The target is a bacterial YqcI/YcgG family protein: MICAFSREWTGRVLDQGRLGVQVENSWKLEAYEQYKARLRNPEYPCFFGQSAEARGEMIYTFVAQDGLNQFVTNMRQFVSLIGAPPHERSSLAAFFEPDPSMTDHHAFVARFWQTLQFLHEHDQAPAIDRTPDEPLWEFAFEGCEMFVVGASPTYRRRRSRNLGPGAVLIFQPRVLFIDPATSQPIAASVRQRIHKRMLAYDEMAVHPDIGFYGNLTNREWKQYALPDDNEAETGTCPFHTRSASPTHHTLSA

The starting nanobody, numbered sequentially along its chain: QVQLQESGGGTVQPGGSLKLSCSAAPERNTRVYTMGWFRQAPGQEREFVAGINWDDGSTYYADSVKGRFTISRDNAMNAVYLQMNSVKAEDTAVYYCAAIIESGVRTRNPLKLYWGQGTQVTVSS

Here is the predicted structure of the unmutated complex.
């Protein structure tokens, strides 16, 4: 599958809670251009949404080093926008200001989860009463459940997750994984084709924790900021929900 | 509300076989995504055993049961079966049916996880 780009991308830039803002900062333009260059490669697997770029369904935002409060504002506006046409099937790509001190993949993973935790602590409608170790848990913000792709310059082997000079977080609302024509989950054959392209592009097997939402063993959190190698994740999720943990209500014989 | 009906538990000798069954009581506008089995031995945490996806019929198993247990389904009945072969003493547990089912009309997260009440399997000579 080959991604294509809309010509008027700045109309989809979200800044200060407002869509259609000009981009004048040099690191922001560089981030977008490197992202575009990666996705325009015909070999790129485009695993974070088929045709979203081709149909102009990607919304962009930029997060400066001290910009997490503004990011909360922009994410809140993003969730509002996707509640109505024409943005009902949009995703958001958040470009983070390059940080030269983030040279270690573990540092990226820590920052990834700190960012999601910050969003969660500012969530005004935390409706999810699940913990990350449950099969149906997924990151949520303002009542919108999303798959979050973590990309970073610290990926050296998993090239498909290296989208430029800074971290890129891609937020994909749950509705994108349902075929709008049939109201059925995206077919297994489509997933298999994407996996074959990922294997070819990354020159490595698909990570063993990559799963299907709705499987009993699936853990979405293990798939967001994948390890750069293919060792399965055996630890606990760094994310702490404000919902009660079910540990004191566990089934015991 | 969806309810899971389990059957087939009992006592079996080591090396023997047993078949567990579970069906989901139908509700209007519900759709099964996956069904499967977990188990819990006394003093241990609940562990996954086997599951089957409704979209393509693909199966997945815990390493401890691969090659010995087979999961299958009946789409029309919303039923799942666990064929347990070559059973071992460590397979003794309460077996819980589990299902992920779309529980309503279109919402942002309509999927829910449902549990059966459990059926005892005892492997003893």
């Amino acid at each position: 599958m080959i991604c294509a780009f809309s010509r008027e991308w700045t109309g989809r830039v979200l800044d200060q809670g407002r869509l259609g803002v000009q981009v004048e900062n040099s690191w922001k333009l560089e981030a977008y251009e490197q992202y575009k260059a990666r996705l325009r490669n015909p070999e790129y697997p485009c695993f974070f949404g088929q045709s979203a770029e081709a149909r102009g369904e990607m919304i962009y935002t930029f997060v400066a080093q001290d910009g997490l409060n503004q990011f909360v504002t922009n994410m809140r506006q993003f969730v509002s926008l996707i509640g109505a046409p024409p943005h009902e099937r949009s995703s958001l790509a958040a470009f983070f200001e390059p940080d030269p001190s983030m040279t270690d993949h573990h540092a990226f993973v820590a920052r990834f989860w700190q960012t999601l935790q910050f969003l969660h602590e500012h969530d005004q409608a935390p409706a999810i009463d699940r913990t990350p170790d449950e099969p149906l848990w997924e990151f949520a913000f303002e009542g919108c459940e999303m798959f979050v792709v973590g990309a970073s310059p610290t990926y050296r082997r998993r090239r498909s997750r290296n989208l430029g000079p800074g971290a890129v977080l891609i937020f994909q609302p749950r509705v994108l994984f349902i075929d709008p024509a049939t109201s059925q989950p995206i077919a297994a054959s489509v997933r298999q084709r994407i996996h074959k392209r990922m294997l070819a592009y990354d020159e490595m097997a698909v990570h063993p924790d990559i799963g299907f939402y709705g499987n009993l063993t699936n853990r979405e959190w293990k798939q967001y900021a994948l390890p750069d190698d293919n060792e399965a994740e055996t630890g606990t999720c760094p994310f702490h929900t404000r919902s009660a943990s079910p540990t004191h209500h566990t089934l015991s014989a | 509300q969806v309810q899971l009906q389990e059957s087939g538990g009992g006592t079996v000798q080591p090396g023997g076989s047993l078949k567990l069954s579970c069906s989901a009581a139908p509700e209007r506008n519900t759709r099964v995504y996956t069904m499967g089995w977990f188990r819990q031995a006394p003093g241990q945490e609940r562990e996954f055993v086997a599951g089957i996806n409704w979209d393509d019929g693909s199966t997945y198993y815990a390493d401890s049961v691969k090659g010995r247990f087979t999961i299958s389904r009946d789409n029309a009945m919303n039923a799942v079966y666990l064929q347990m072969n070559s059973v071992k003493a460590e397979d003794t547990a309460v077996y819980y049916c589990a299902a992920i089912i779309e529980s309503g009309v279109r919402t942002r997260n309509p999927l829910k996880l449902y549990w059966g009440q459990g059926t005892q399997v005892t492997v003893s000579s």

All structures and binding effects here are computed estimates, and none has been tested experimentally.

Which way does changing the binder's asparagine 53 to tryptophan push predicted binding? In CDR2, Asn53 only grazes the target's Asn215.

Result: Downward. Trp53 reaches the target's Arg191, Gly214 and Asn215, but the extra contact doesn't pay, perhaps because the large ring fits awkwardly beside this loop.

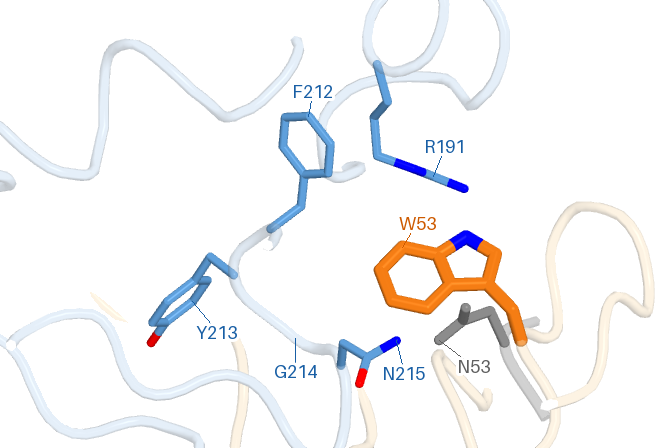
Asparagine 53 to tryptophan near target Arg191, Gly214 and Asn215, with the old side chain gray, the new one orange and target residues blue. Throughout, dashed lines are the polar contacts of just the one model drawn; the discussion ignores those that don't recur across predictions.

Is asparagine 29 to threonine bad news for binding? This CDR1 residue has no consistent contact with the target.

Result: It's neutral news, as predicted binding stays about level. Thr29 doesn't engage the target either, which probably explains the tolerance. The starting design remains the current lead.

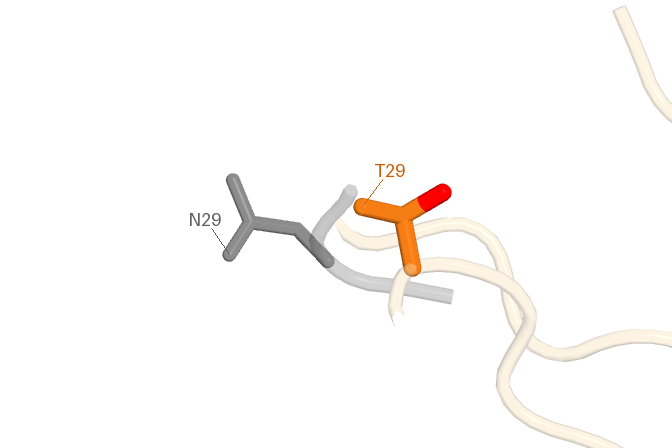
Asparagine 29 to threonine, with the old binder overlaid on the new pose and no target residue close enough to draw.

What's the verdict on glycine 36 to isoleucine: help, hindrance or neither? Gly36, in CDR1, just brushes the target's Leu216.

Result: A large predicted hindrance. The variant has no reliable bound arrangement. Glycine has no side chain, and a branched one may fill space that the target's Leu216 needs.

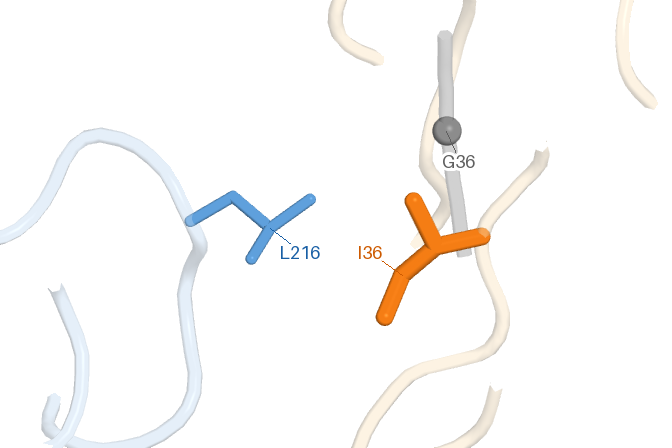
Glycine 36 to isoleucine beside target Leu216.

Does glycine 36 to arginine affect binding? This puts a long, flexible, charged side chain at the same spot near the target's Leu216.

Result: It seems to: predicted binding weakens sharply, again without a convincing pose. Since greasy and charged replacements both fare badly, size is the likelier problem.

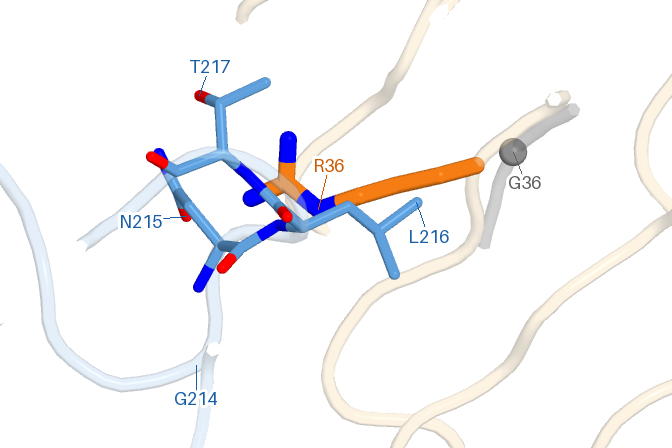
Glycine 36 to arginine, overlaid on the earlier design's pose, with target residues Gly214 through Thr217.

Where does aspartate 56 to glycine take binding? In CDR2, Asp56 rests against the target's Ala188.

Result: Nowhere much, by prediction. Gly56 gives up that contact, which suggests it contributes little. The change isn't kept.

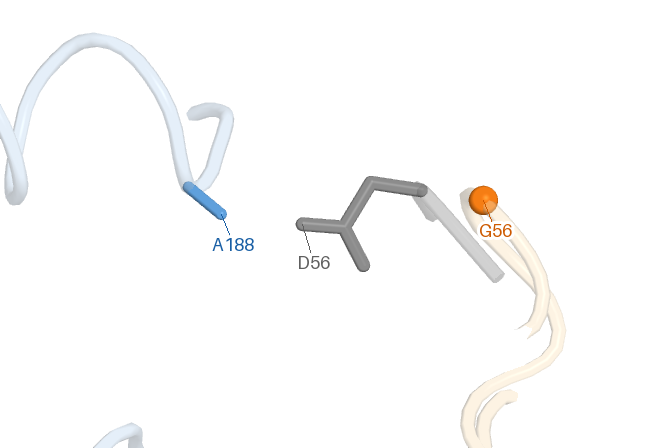
Aspartate 56 to glycine near target Ala188.

Is it bad news to combine threonine 34 to aspartate, tyrosine 60 to tryptophan and leucine 111 to lysine? Thr34 in CDR1 and Tyr60 in CDR2 both meet the target's Asn215 and Leu216. Tyr60 also touches Thr217 and hydrogen-bonds to Leu216's backbone. In CDR3, Leu111 lies against the target's Leu136 and Tyr213 and makes a backbone hydrogen bond to Arg130.

Result: Yes, predicted binding suffers badly. Asp34 and Lys111 keep their predecessors' partners, and Asp34 adds a hydrogen bond to the target's Leu216 backbone. Trp60 bonds to Thr217 but loses Leu216, as does the binder's Phe48. Charges beside hydrophobic residues and a looser hold on Leu216 could both be costly, but no single change can be blamed.

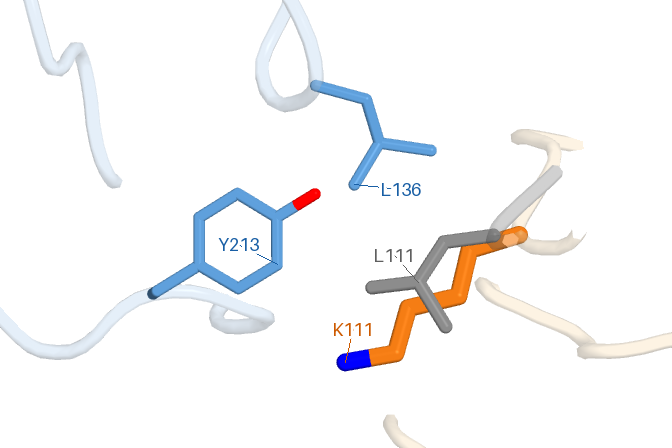
Leucine 111 to lysine against target Leu136 and Tyr213.

Is glycine 51 to leucine a help, a hindrance or neither? This CDR2 glycine makes only glancing contact with the target's Leu216.

Result: A severe hindrance in the model. Leu51 meets the target's Asn215, Leu216 and Thr217, but the binder's Phe48 loses Leu216, and Tyr60 loses both Asn215 and its hydrogen bond. The added bulk apparently disrupts a better arrangement.

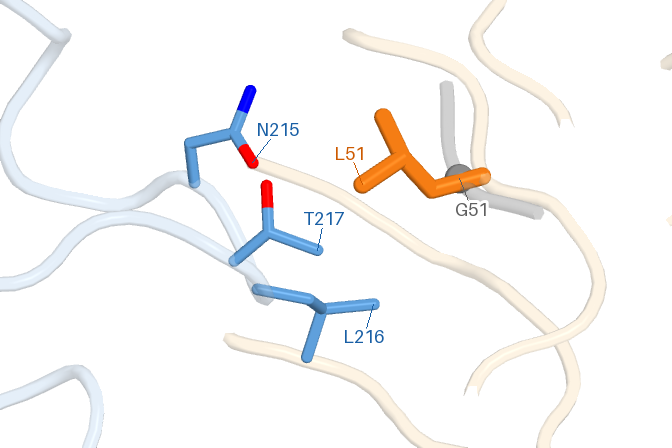
Glycine 51 to leucine beside target Asn215, Leu216 and Thr217.

Do isoleucine 100 to valine and valine 105 to arginine together affect binding? Both sit in CDR3, where Ile100 contacts the target's Leu136, Gly214 and Leu216, while Val105 has no regular partner.

Result: They seem to: predicted binding improves, and this variant becomes the current lead. Val100 retains only Leu136, and Arg105 skims the target's Ser183. Nearby, the binder's Arg108 gains a backbone-to-backbone hydrogen bond with the target's Val175, and Pro110 meets the target's Ile178. CDR3 may be settling more comfortably, though neither change earns the credit alone.

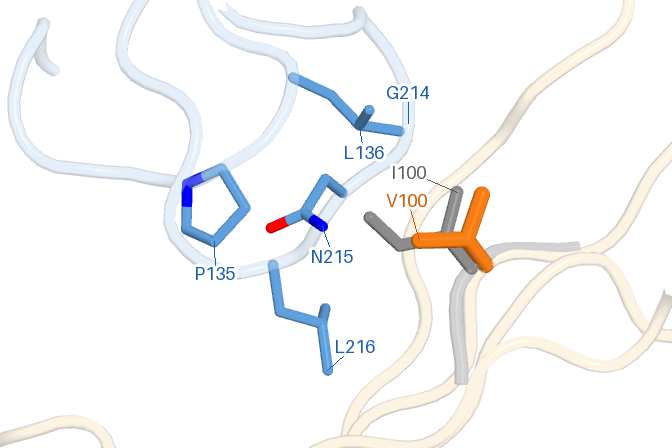
Isoleucine 100 to valine near target Leu136, Gly214 and Leu216.

Which way does glycine 36 to leucine move binding? In the current lead, Gly36 still only brushes the target's Leu216.

Result: Steeply downward, by prediction, with no dependable pose. Like isoleucine and arginine, leucine appears too large for this spot.

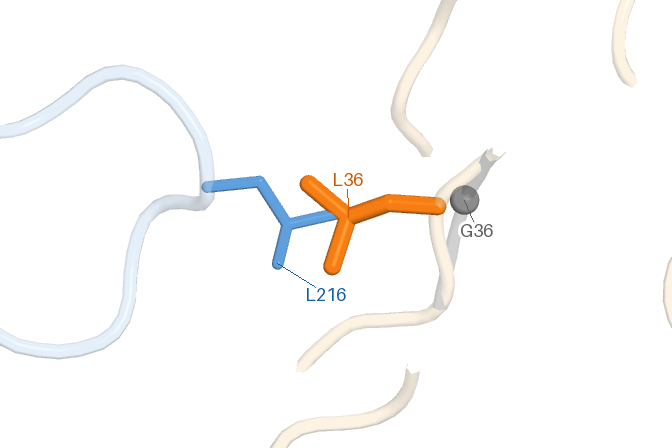
Glycine 36 to leucine, overlaid on the earlier design's pose, beside target Leu216.

Is pairing asparagine 53 to tyrosine with leucine 113 to valine bad news? Asn53 grazes the target's Asn215, while Leu113 in CDR3 covers its Pro135 and Leu136.

Result: Yes, modeled binding drops, and the pair is discarded. Tyr53 reaches the target's Arg191 and hydrogen-bonds to Asn215, but the shorter Val113 loses Pro135. The pose shifts, and the binder's Thr34 leaves the target's Leu216. Either the added ring or the reduced hydrophobic cover could be responsible.

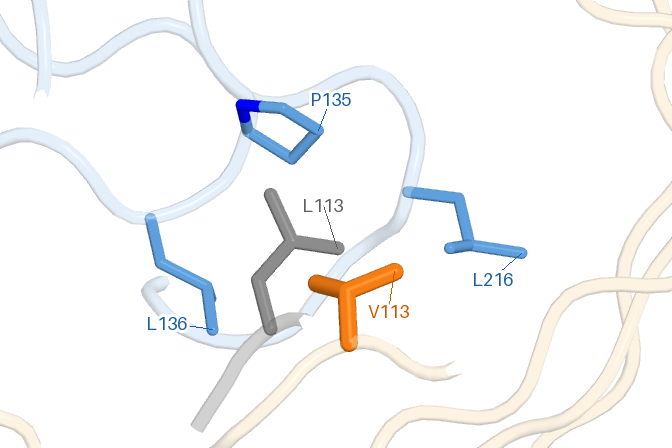
Leucine 113 to valine near target Pro135, Leu136 and Leu216.

What's the verdict on tyrosine 33 to phenylalanine plus valine 100 to isoleucine? Tyr33, in CDR1, lies against the target's Gly214, and Val100 against its Leu136.

Result: Neither help nor hindrance, in the prediction, so the current lead stands. Phe33 touches the target's Pro185 and Gly214, and Ile100 regains Gly214 and Leu216, while the binder's Arg108 loses its bond to the target's Val175. These conservative swaps may each matter little, or they may cancel.

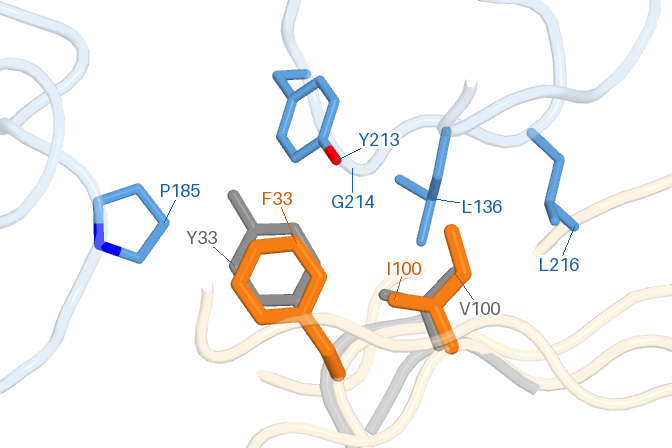
Valine 100 to isoleucine and tyrosine 33 to phenylalanine, with target Leu136, Pro185, Gly214 and Leu216.

Does glycine 104 to leucine affect binding? This CDR3 glycine sits just within reach of the target's Ser183.

Result: It seems to: predicted binding improves, and Leu104 joins the current lead. It only skims the target's Ser183 and Gln184, so the contacts don't explain the gain.

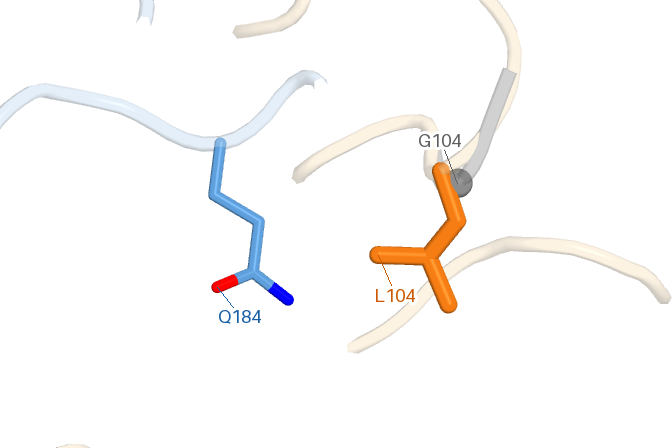
Glycine 104 to leucine near target Gln184.

Where do tyrosine 33 to tryptophan, aspartate 55 to asparagine and glutamate 102 to leucine push binding? Tyr33 now touches the target's Pro185 and Gly214. Asp55 in CDR2 has no steady partner, and Glu102 in CDR3 brushes the target's Ser183, Gln184 and Pro185.

Result: Upward in the model, and all three enter the current lead. Trp33 spans the target's Ile178, Gln184, Pro185 and Gly214 and hydrogen-bonds to Tyr213's backbone. Asn55 meets Pro185, and Leu102 meets Ile178 and Ser183. The pose shifts, bringing the binder's Asn53 against the target's Phe212. Covering a largely nonpolar patch while shedding two negative charges plausibly helps, though the contributions can't be separated.

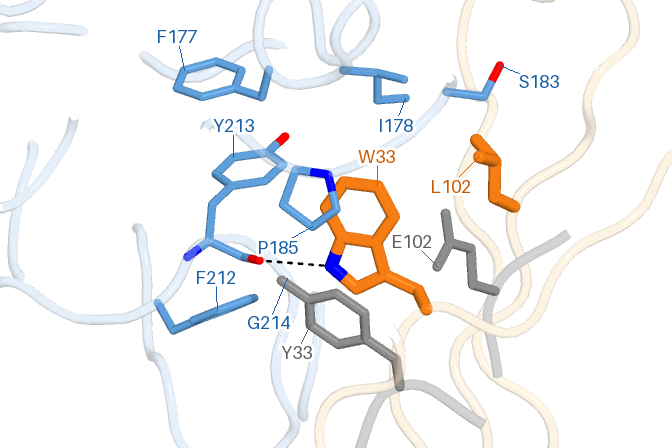
Tyrosine 33 to tryptophan and glutamate 102 to leucine, with target Ile178, Ser183, Pro185, Tyr213 and Gly214.

Is asparagine 53 to glutamine with proline 110 to isoleucine bad news? Asn53 rests on the target's Phe212, and Pro110 in CDR3 on its Arg174 and Ile178.

Result: Yes, predicted binding falls a long way. Gln53 keeps Phe212, but Ile110 finds no lasting partner, and the binder's Tyr60 loses the target's Leu216. Proline's rigid ring may hold CDR3 in shape, although the longer glutamine could share the blame.

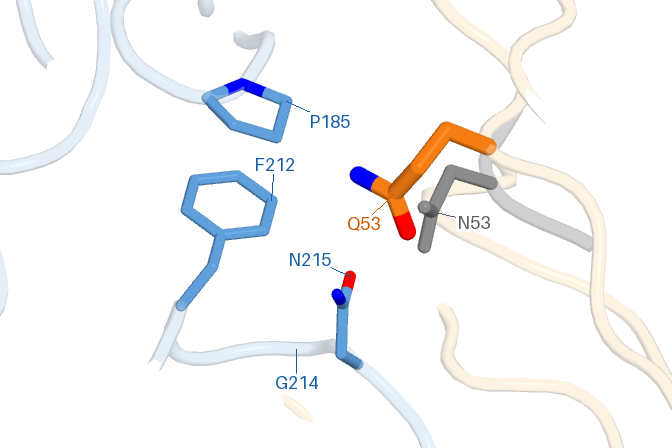
Asparagine 53 to glutamine near target Pro185, Phe212, Gly214 and Asn215.

The best design overall carries Trp33, Asn55, Val100, Leu102, Leu104 and Arg105, and is predicted to bind far better than the start, with a confidently modeled interface: QVQLQESGGGTVQPGGSLKLSCSAAPERNTRVWTMGWFRQAPGQEREFVAGINWNDGSTYYADSVKGRFTISRDNAMNAVYLQMNSVKAEDTAVYYCAAVILSLRRTRNPLKLYWGQGTQVTVSS

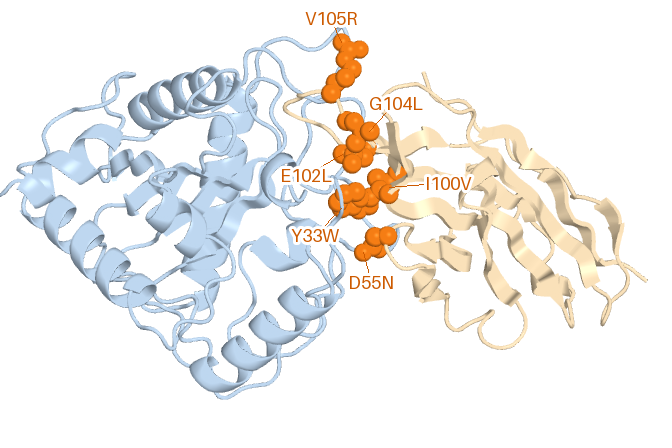
The final complex, with the target pale blue, the binder pale orange and side chains that differ from the start as orange spheres.

For this target, the predictions favor a snug, mostly hydrophobic seat for its Leu216, formed by the binder's Thr34, Phe38, Phe48, Ala98 and Tyr60, with the tyrosine also bonding to its backbone. The target's Pro135 and Leu136 suit nonpolar partners such as the binder's Val100, Leu111, Leu113 and Trp115. Around the target's Ile178 and Pro185, the favored combination includes a large aromatic at binder position 33, leucine at 102 and proline at 110. Polar contacts complete the interface: the binder's Arg106 forms a salt bridge with the target's Glu88, while Arg31, Arg108 and Asn109 hydrogen-bond to target backbone.

The predictions argue against replacing the binder's Gly36 or Gly51 with anything bulky. Less firmly, they disfavor enlarging Asn53 or placing charges at 34 and 111. Extra contacts alone don't make a better design here, especially when they disturb the fit around the target's Leu216.